A nanobody against a TetR family protein, edit by edit

The target is a possible transcriptional regulator of the TetR family from Actinomycetes, perhaps only one domain of it. The binder is a 121-residue nanobody, numbered sequentially rather than by an antibody scheme. Nothing here is measured: all structures and outcomes are computed predictions.

Target sequence: MTASPDEHEEAIRDRPHSRVSPARTRRNPALVQADILEVATAEFAEKGLSGASVNEIAEKTQTTKRMIYYYFGGKEGLYTAVLERNYKLIRELEHKVDLEHAEPVDALRLIAQLTFDHHDTHRAYVRLVSGENMMKGKYIRQSDEVAGLGMPVLAVLEDVLRRGQAAGVFRQDVEAIDVHMLINSVSLFRISNQYTFDALFQRDLAADELRSHLRTVIGDVAVRYVCI

Starting design: QVQLQESGGGLVQPGGSLRLSCAASGRVSSSSTWSWFRQAPGKEREFVAVAGWSPSEKFYADSVQGRFTVSRDDAKNTVYLQMNSLKPEDTAVYYCAIHRFLVYGPPEEYWGQGTQVTVSA

In silico complex, binder last:
Amino acid sequence: MTASPDEHEEAIRDRPHSRVSPARTRRNPALVQADILEVATAEFAEKGLSGASVNEIAEKTQTTKRMIYYYFGGKEGLYTAVLERNYKLIRELEHKVDLEHAEPVDALRLIAQLTFDHHDTHRAYVRLVSGENMMKGKYIRQSDEVAGLGMPVLAVLEDVLRRGQAAGVFRQDVEAIDVHMLINSVSLFRISNQYTFDALFQRDLAADELRSHLRTVIGDVAVRYVCI
Amino acid sequence: QVQLQESGGGLVQPGGSLRLSCAASGRVSSSSTWSWFRQAPGKEREFVAVAGWSPSEKFYADSVQGRFTVSRDDAKNTVYLQMNSLKPEDTAVYYCAIHRFLVYGPPEEYWGQGTQVTVSA
């Protein structure tokens, strides 16, 4: 197995006009890639694919356009990696709560409220999803890394629905995919439409003073849709 | 489990042209990046070109800009390097590489064995 060329190239080609590092030496490639992804997430969430600049991302991460092309294949490749990272992150957060022993109504309410919390703390994800939908899913449809990420969350909902149906508290004619869509519609709207809603109704759905109230609302919506 | 094989190297006169190919065995994701590097005797391996995710996203070392063109054919699992206006300083072993970033786990990186290009009268 041959040595990685990126360490060799970075050391040779970098010119030290960065404003931060006192002595530029080889950096860990994994840490450089993670830094690029973090900066790129913010840039793409704010400016979209077309508005973001590879040059600006390279400057903010003290790397070069060449290294971004090498690691990610250019702006489109970097954008796709950002989508993949953010989808995987959100799905990872969904696995942290033990719902197996909660009563079905309580479990359903918690799923809705945790979805709200996850989107509230990861607003870049919501904005990336909105931007990608405007492009008709062009990049996410091409990603092998995202395929199947939704199946674990549906399995959790299916189990909760089955338990509540067996206990006689949930309607028999609800499907997990529809419950998932309903919960996400309410949770995503607060962030994705924040500015237009505020302009029209003078109500900032993302304001901190509304968070507890809207968190309660999403739980109530989910429960009332599903319960007999 | 991807193996890369370069071909198309050889001896050429200054000003001449060569076209290098690099074929991959096994599955290569369309989100992978294909690159060319070269190493002259006694020197460190240096970057030549990268074919990015879209056909318009390509990047070249300054020393080859305007003379070399990289392209990829995902249907054939192959990257090409068209080298025109060759100079003696282009003499090197040319390597192709594939890099794919993964959010979790180590990035995938594969290298070919290289093909010799010699530019000499």

The starting design sits mainly on helices. Binder Phe37, Phe47, Val50 and Phe59 cover the target's Lys65, Arg66, Tyr69 and Tyr70, while Trp53 and Glu57 of CDR2 meet the target stretch from Gly73 to Gly77. CDR3 runs from target Tyr70 and Tyr71, past Leu37 and Phe72, to the helix carrying Glu84 and Lys88. Binder Arg27 and Arg100 pair with the target's acidic loop residues Asp144 and Glu145. Every edit is made on the binder, using the current lead, which is initially the starting design.

The Pro107 to Tyr variant is predicted to bind less strongly. This CDR3 proline only grazes target Gln33, and tyrosine adds just a brush with target Tyr70. Meanwhile binder Val103 loses target Lys88, and Tyr104 no longer lies against target Glu92. Proline's rigid backbone may help shape the loop, and it stays.

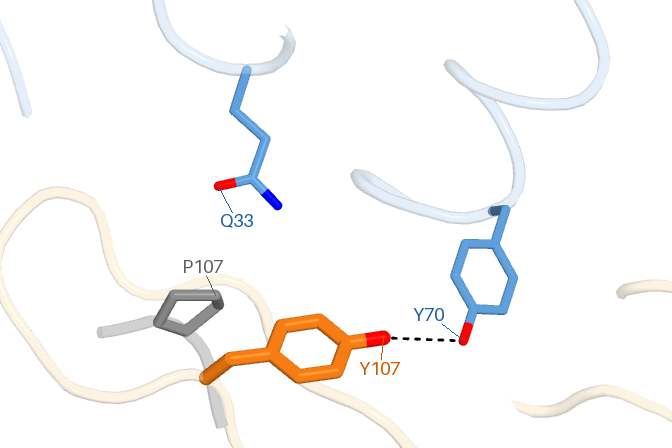
Pro107 to Tyr near Gln33 and Tyr70, with the old side chain gray, the new one orange and target residues blue. Each close-up shows one of several predicted models, with close polar atoms joined by dashes; only those that persist from model to model count as bonds in the text.

With Ser31 to Arg and Leu102 to Arg together, predicted affinity increases. In CDR1, serine has no steady contact, whereas Arg31 forms a salt bridge with target Glu84 and a hydrogen bond to the backbone of target Gln142. In CDR3, Arg102 turns a faint contact with target Glu145 into a salt bridge. The pose shifts, bringing binder Tyr104 onto target Leu149. Positive charge plausibly suits this acidic patch, though this variant cannot divide the credit. It becomes the current lead.

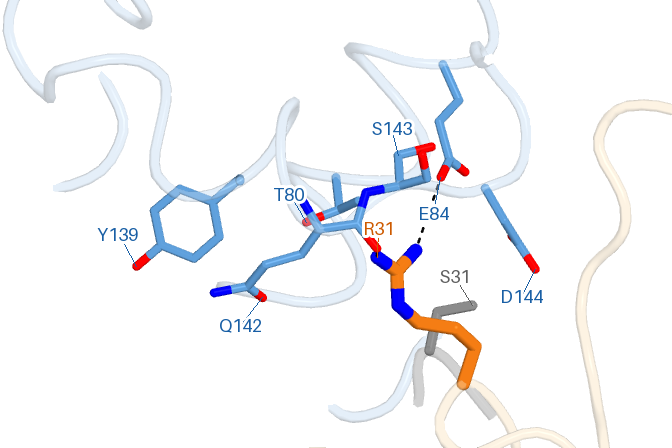
Ser31 to Arg, with target Glu84, Tyr139, Gln142 and Asp144.

Per the model, binding after Ser54 to Ala and Ala97 to Ser moves neither up nor down. Position 54 in CDR2 skims target Glu76 with either side chain, and Ser97, at the base of CDR3, only just reaches target Tyr70. Such marginal contacts seem to matter little, and neither edit is kept.

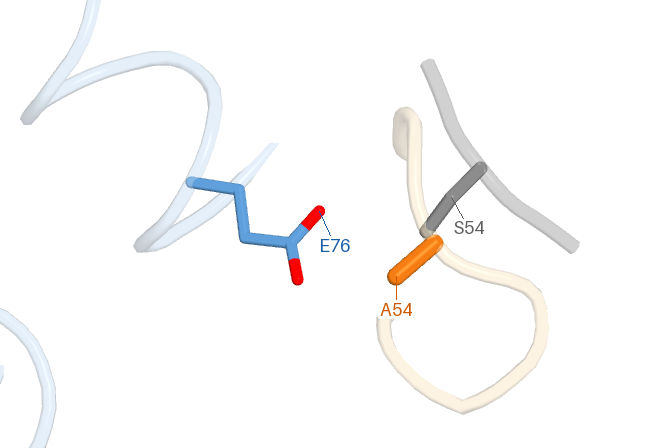
Ser54 to Ala beside target Glu76.

If Lys58 to Val is introduced, the predicted verdict is essentially no change. Both side chains make only glancing contact with target Tyr69, so this CDR2 lysine's charge appears to do little. The current lead stands.

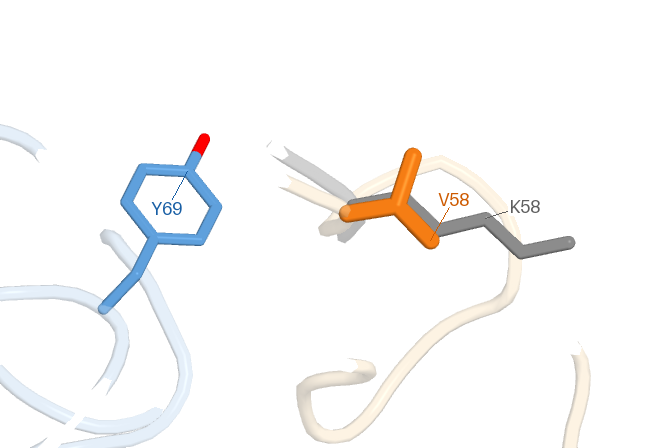
Lys58 to Val beside target Tyr69.

The Gly52 to Phe variant is expected to bind far less strongly. This CDR2 glycine lies just within reach of target Gly73. With phenylalanine, the model cannot place the binder reliably, so there are no new contacts to interpret. A likely reason is that the ring has no room so near the target backbone. Glycine stays.

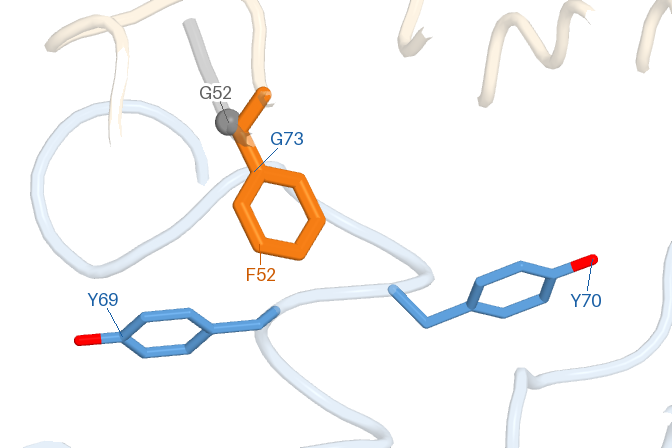
Gly52 to Phe, with target Tyr69, Tyr70 and Gly73.

For Glu57 to Asp, computed affinity roughly matches the current lead. The CDR2 glutamate rests on target Gly74 and hydrogen bonds to the backbone of target Lys75 and Glu76. In a shifted pose, the shorter aspartate loses these contacts but remains near the like charge of Glu76. The contacts do not explain why this costs so little. The edit is dropped.

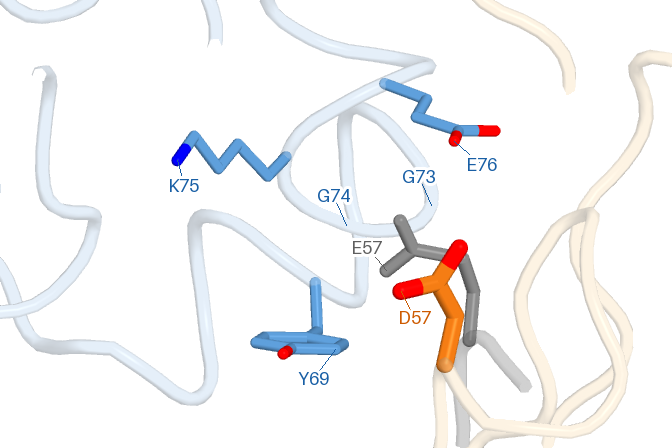
Glu57 to Asp, with target Gly74, Lys75 and Glu76.

After Phe101 to Trp, modelled binding moves upward. The CDR3 phenylalanine occupies a hydrophobic patch formed by target Leu37, Phe72 and Ala81. Tryptophan keeps these partners and, as the pose adjusts, also reaches target Gln33 and Arg85. The larger ring probably fills the site more completely, and it joins the current lead.

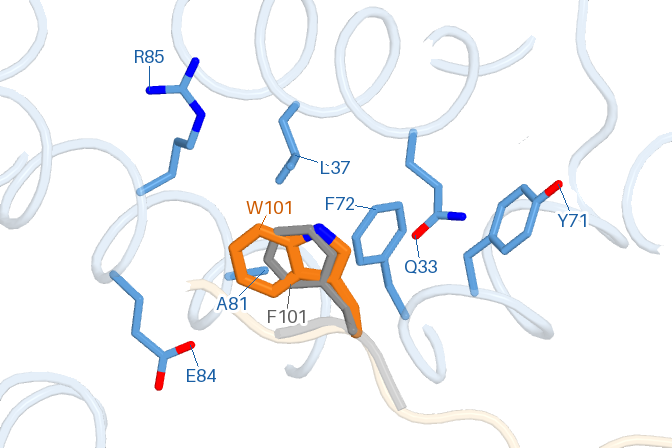
Phe101 to Trp among target Gln33, Leu37, Phe72, Ala81 and Arg85.

If Tyr104 to Phe is introduced, binding is expected to stay about level. Either CDR3 ring lies against target Lys88 and Leu149, and phenylalanine also meets target Glu145 in a shifted pose. The hydroxyl seems dispensable, but removing it brings no gain, so tyrosine stays.

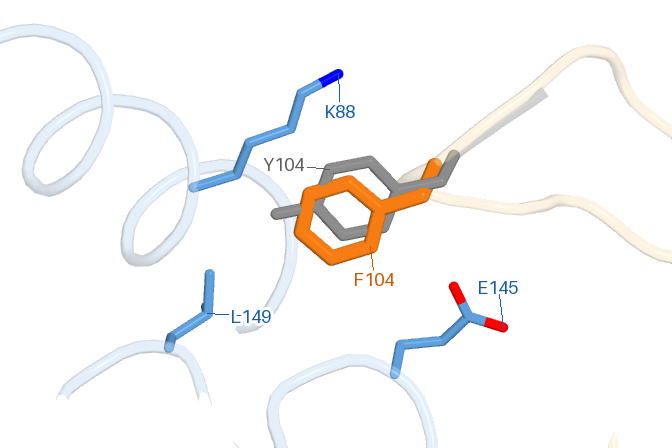
Tyr104 to Phe, with target Lys88, Glu145 and Leu149.

The Arg31 to Ile variant is predicted to bind much less strongly. Isoleucine hardly reaches target Glu84 and can supply neither the salt bridge to it nor the hydrogen bond to the Gln142 backbone. The pose shifts, and new contacts from binder Trp53 to target Glu76, Tyr139 and Gln142 do not compensate. This single edit points to Arg31 as an anchor, and arginine is retained.

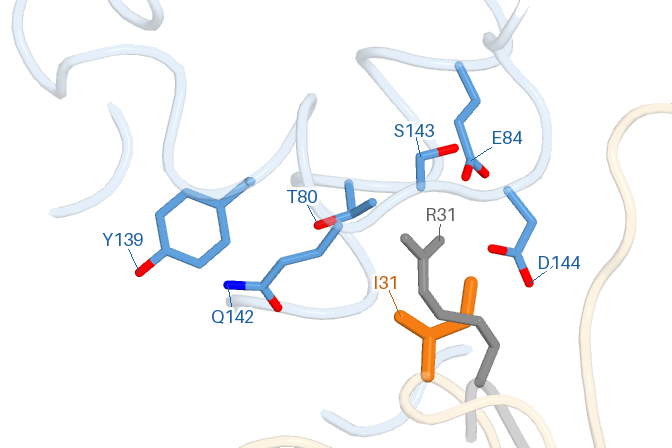
Arg31 to Ile, with target Glu84, Tyr139, Gln142 and Asp144.

With Glu109 to Leu, predicted affinity decreases. This glutamate, late in CDR3, hydrogen bonds to target Tyr70, which the nonpolar leucine merely brushes. The pose moves, and binder Trp101 loses target Gln33. A polar partner seems to suit the tyrosine better, and the edit is discarded.

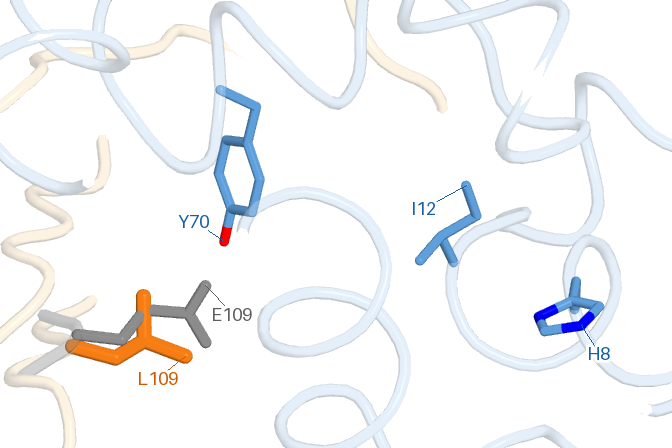
Glu109 to Leu, with target His8, Ile12 and Tyr70.

Per the model, binding after Glu109 to Phe moves downward. The ring does make contact, with target Pro5, His8 and Tyr70, and the shifted pose brings binder Phe37 against target Ala11 and Ile12. Yet the Tyr70 hydrogen bond and the contact of Trp101 with Gln33 are again lost. Extra nonpolar contact apparently cannot replace them, so glutamate stays.

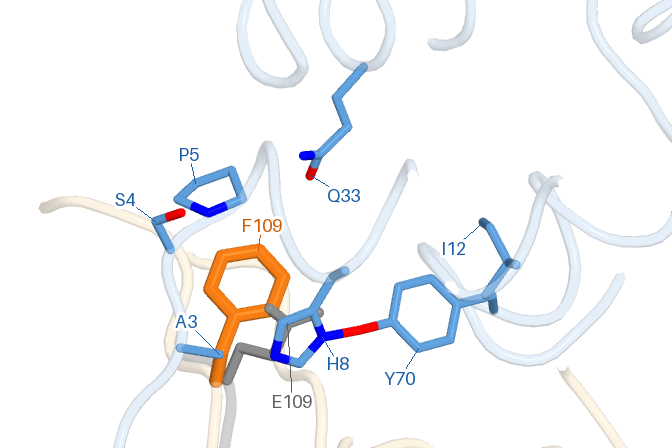
Glu109 to Phe, with target Pro5, His8, Ile12 and Tyr70.

If Tyr104 to Arg is introduced, the computed verdict is little change. Arginine gives up the ring's contacts with target Lys88 and Leu149 and hydrogen bonds to the backbone of target Glu145. The pose shifts, and binder Arg100 gains a salt bridge with target Asp144. Gains and losses may cancel, and the current lead stands.

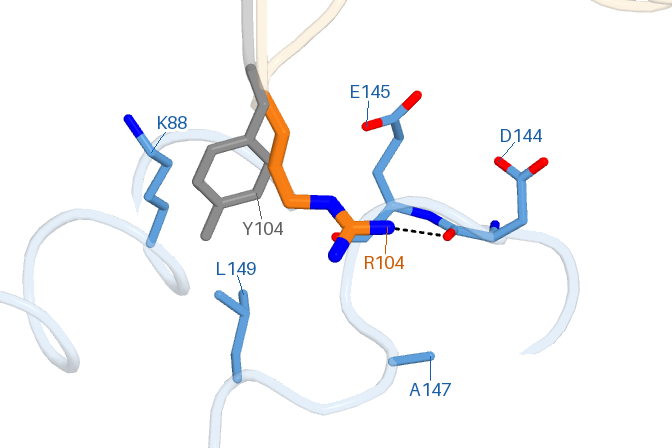
Tyr104 to Arg, with target Lys88, Asp144, Glu145 and Leu149.

The Val103 to Lys variant is expected to bind far more weakly. The CDR3 valine nestles among target Glu84, Lys88 and Glu145, with a backbone hydrogen bond to Lys88. Lysine gains a salt bridge with Glu145 but brings its charge close to Lys88. The pose changes, and binder Thr33, Ser35 and Phe37 lose their hold on target Tyr70. Repulsion and lost packing are both plausible causes. Valine stays.

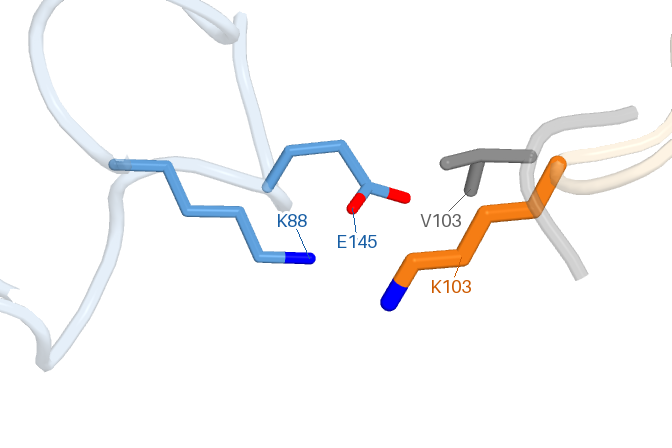
Val103 to Lys near target Lys88 and Glu145, with the unedited binder superposed on the new pose.

With Gly52 to Arg and Glu109 to Asp together, predicted affinity falls sharply. Aspartate preserves the hydrogen bond to target Tyr70. Arginine, unlike glycine, hydrogen bonds to the backbone of target Phe72 and Gly77, but the pose shifts: binder Trp53 leaves target Gly77 and Thr80, and His99 loses its bond to the backbone of target Tyr71. Given the phenylalanine result, bulk at 52 is the likelier cause, though the edits are not separated. Neither is kept.

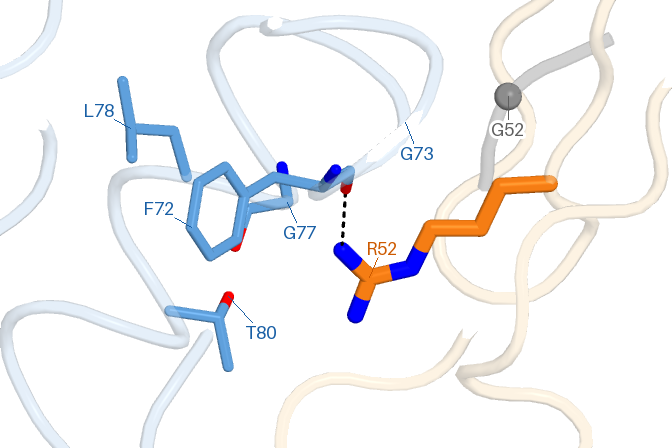
Gly52 to Arg, with target Phe72, Gly73, Gly77 and Thr80.

After Arg31 to Ser and Trp101 to Phe, both returns to starting residues, modelled binding moves steeply downward. Serine loses target Glu84 and Gln142, while phenylalanine keeps the hydrophobic patch but no longer reaches target Arg85. Arg102 is still present and does not make up the loss. This agrees with the single edits at 31 and 101, and the current lead stands.

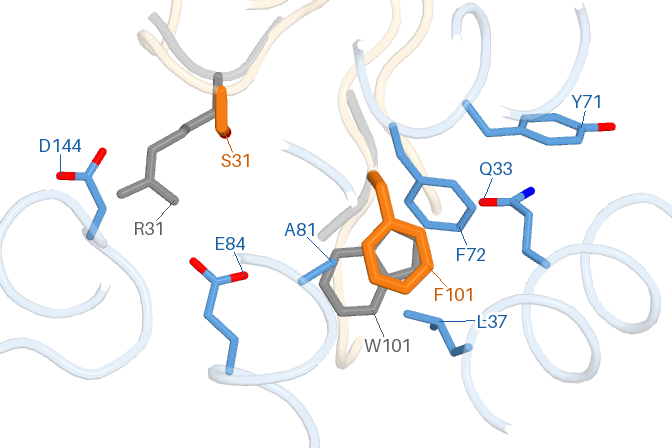
Trp101 to Phe and Arg31 to Ser, with target Leu37, Phe72, Ala81, Glu84 and Asp144.

If His99 to Tyr is introduced, the predicted verdict is improvement. Both CDR3 rings lie against target Tyr70 and Tyr71, but tyrosine trades histidine's hydrogen bond to the Tyr71 backbone for one to target Gln33. As the pose shifts, binder Trp53 gains target Glu76, Tyr139 and Gln142. Tyrosine's longer reach may explain the benefit, and the edit is kept.

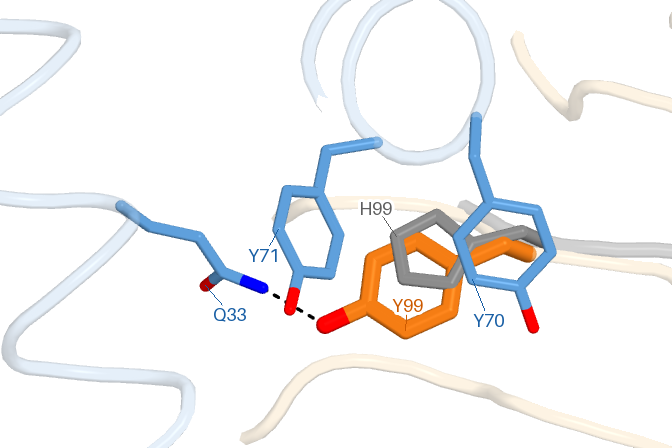
His99 to Tyr, with target Gln33, Tyr70 and Tyr71.

This variant is the best overall, carrying Ser31 to Arg, His99 to Tyr, Phe101 to Trp and Leu102 to Arg. It is predicted to bind far better than the starting design, with a confidently modelled interface.

Final design: QVQLQESGGGLVQPGGSLRLSCAASGRVSSRSTWSWFRQAPGKEREFVAVAGWSPSEKFYADSVQGRFTVSRDDAKNTVYLQMNSLKPEDTAVYYCAIYRWRVYGPPEEYWGQGTQVTVSA

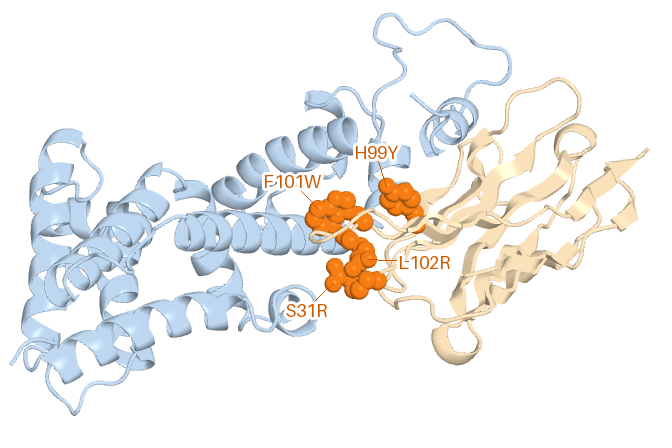
The final complex, with the target pale blue, the binder pale orange and side chains that differ from the start as orange spheres.

For this target, the predictions favor arginine at binder position 31 facing target Glu84, a large aromatic at 101 over target Leu37, Phe72 and Ala81, and tyrosine at 99 linking target Gln33, Tyr70 and Tyr71. They also favor a compact, uncharged residue at 103 beside target Lys88, a hydrogen-bond partner for target Tyr70 at 109, glycine at 52 and proline at 107. Binder Phe37, Phe47, Val50, Trp53, Phe59 and Arg100 also carry the interface, but are never varied. Arg102 has no established benefit of its own and is not among the final contacts. Positions 54, 57, 58, 97 and 104 tolerate the edits tried. The predictions argue against bulk at 52, lysine at 103, and hydrophobic replacements for the polar anchors at 31 and 109.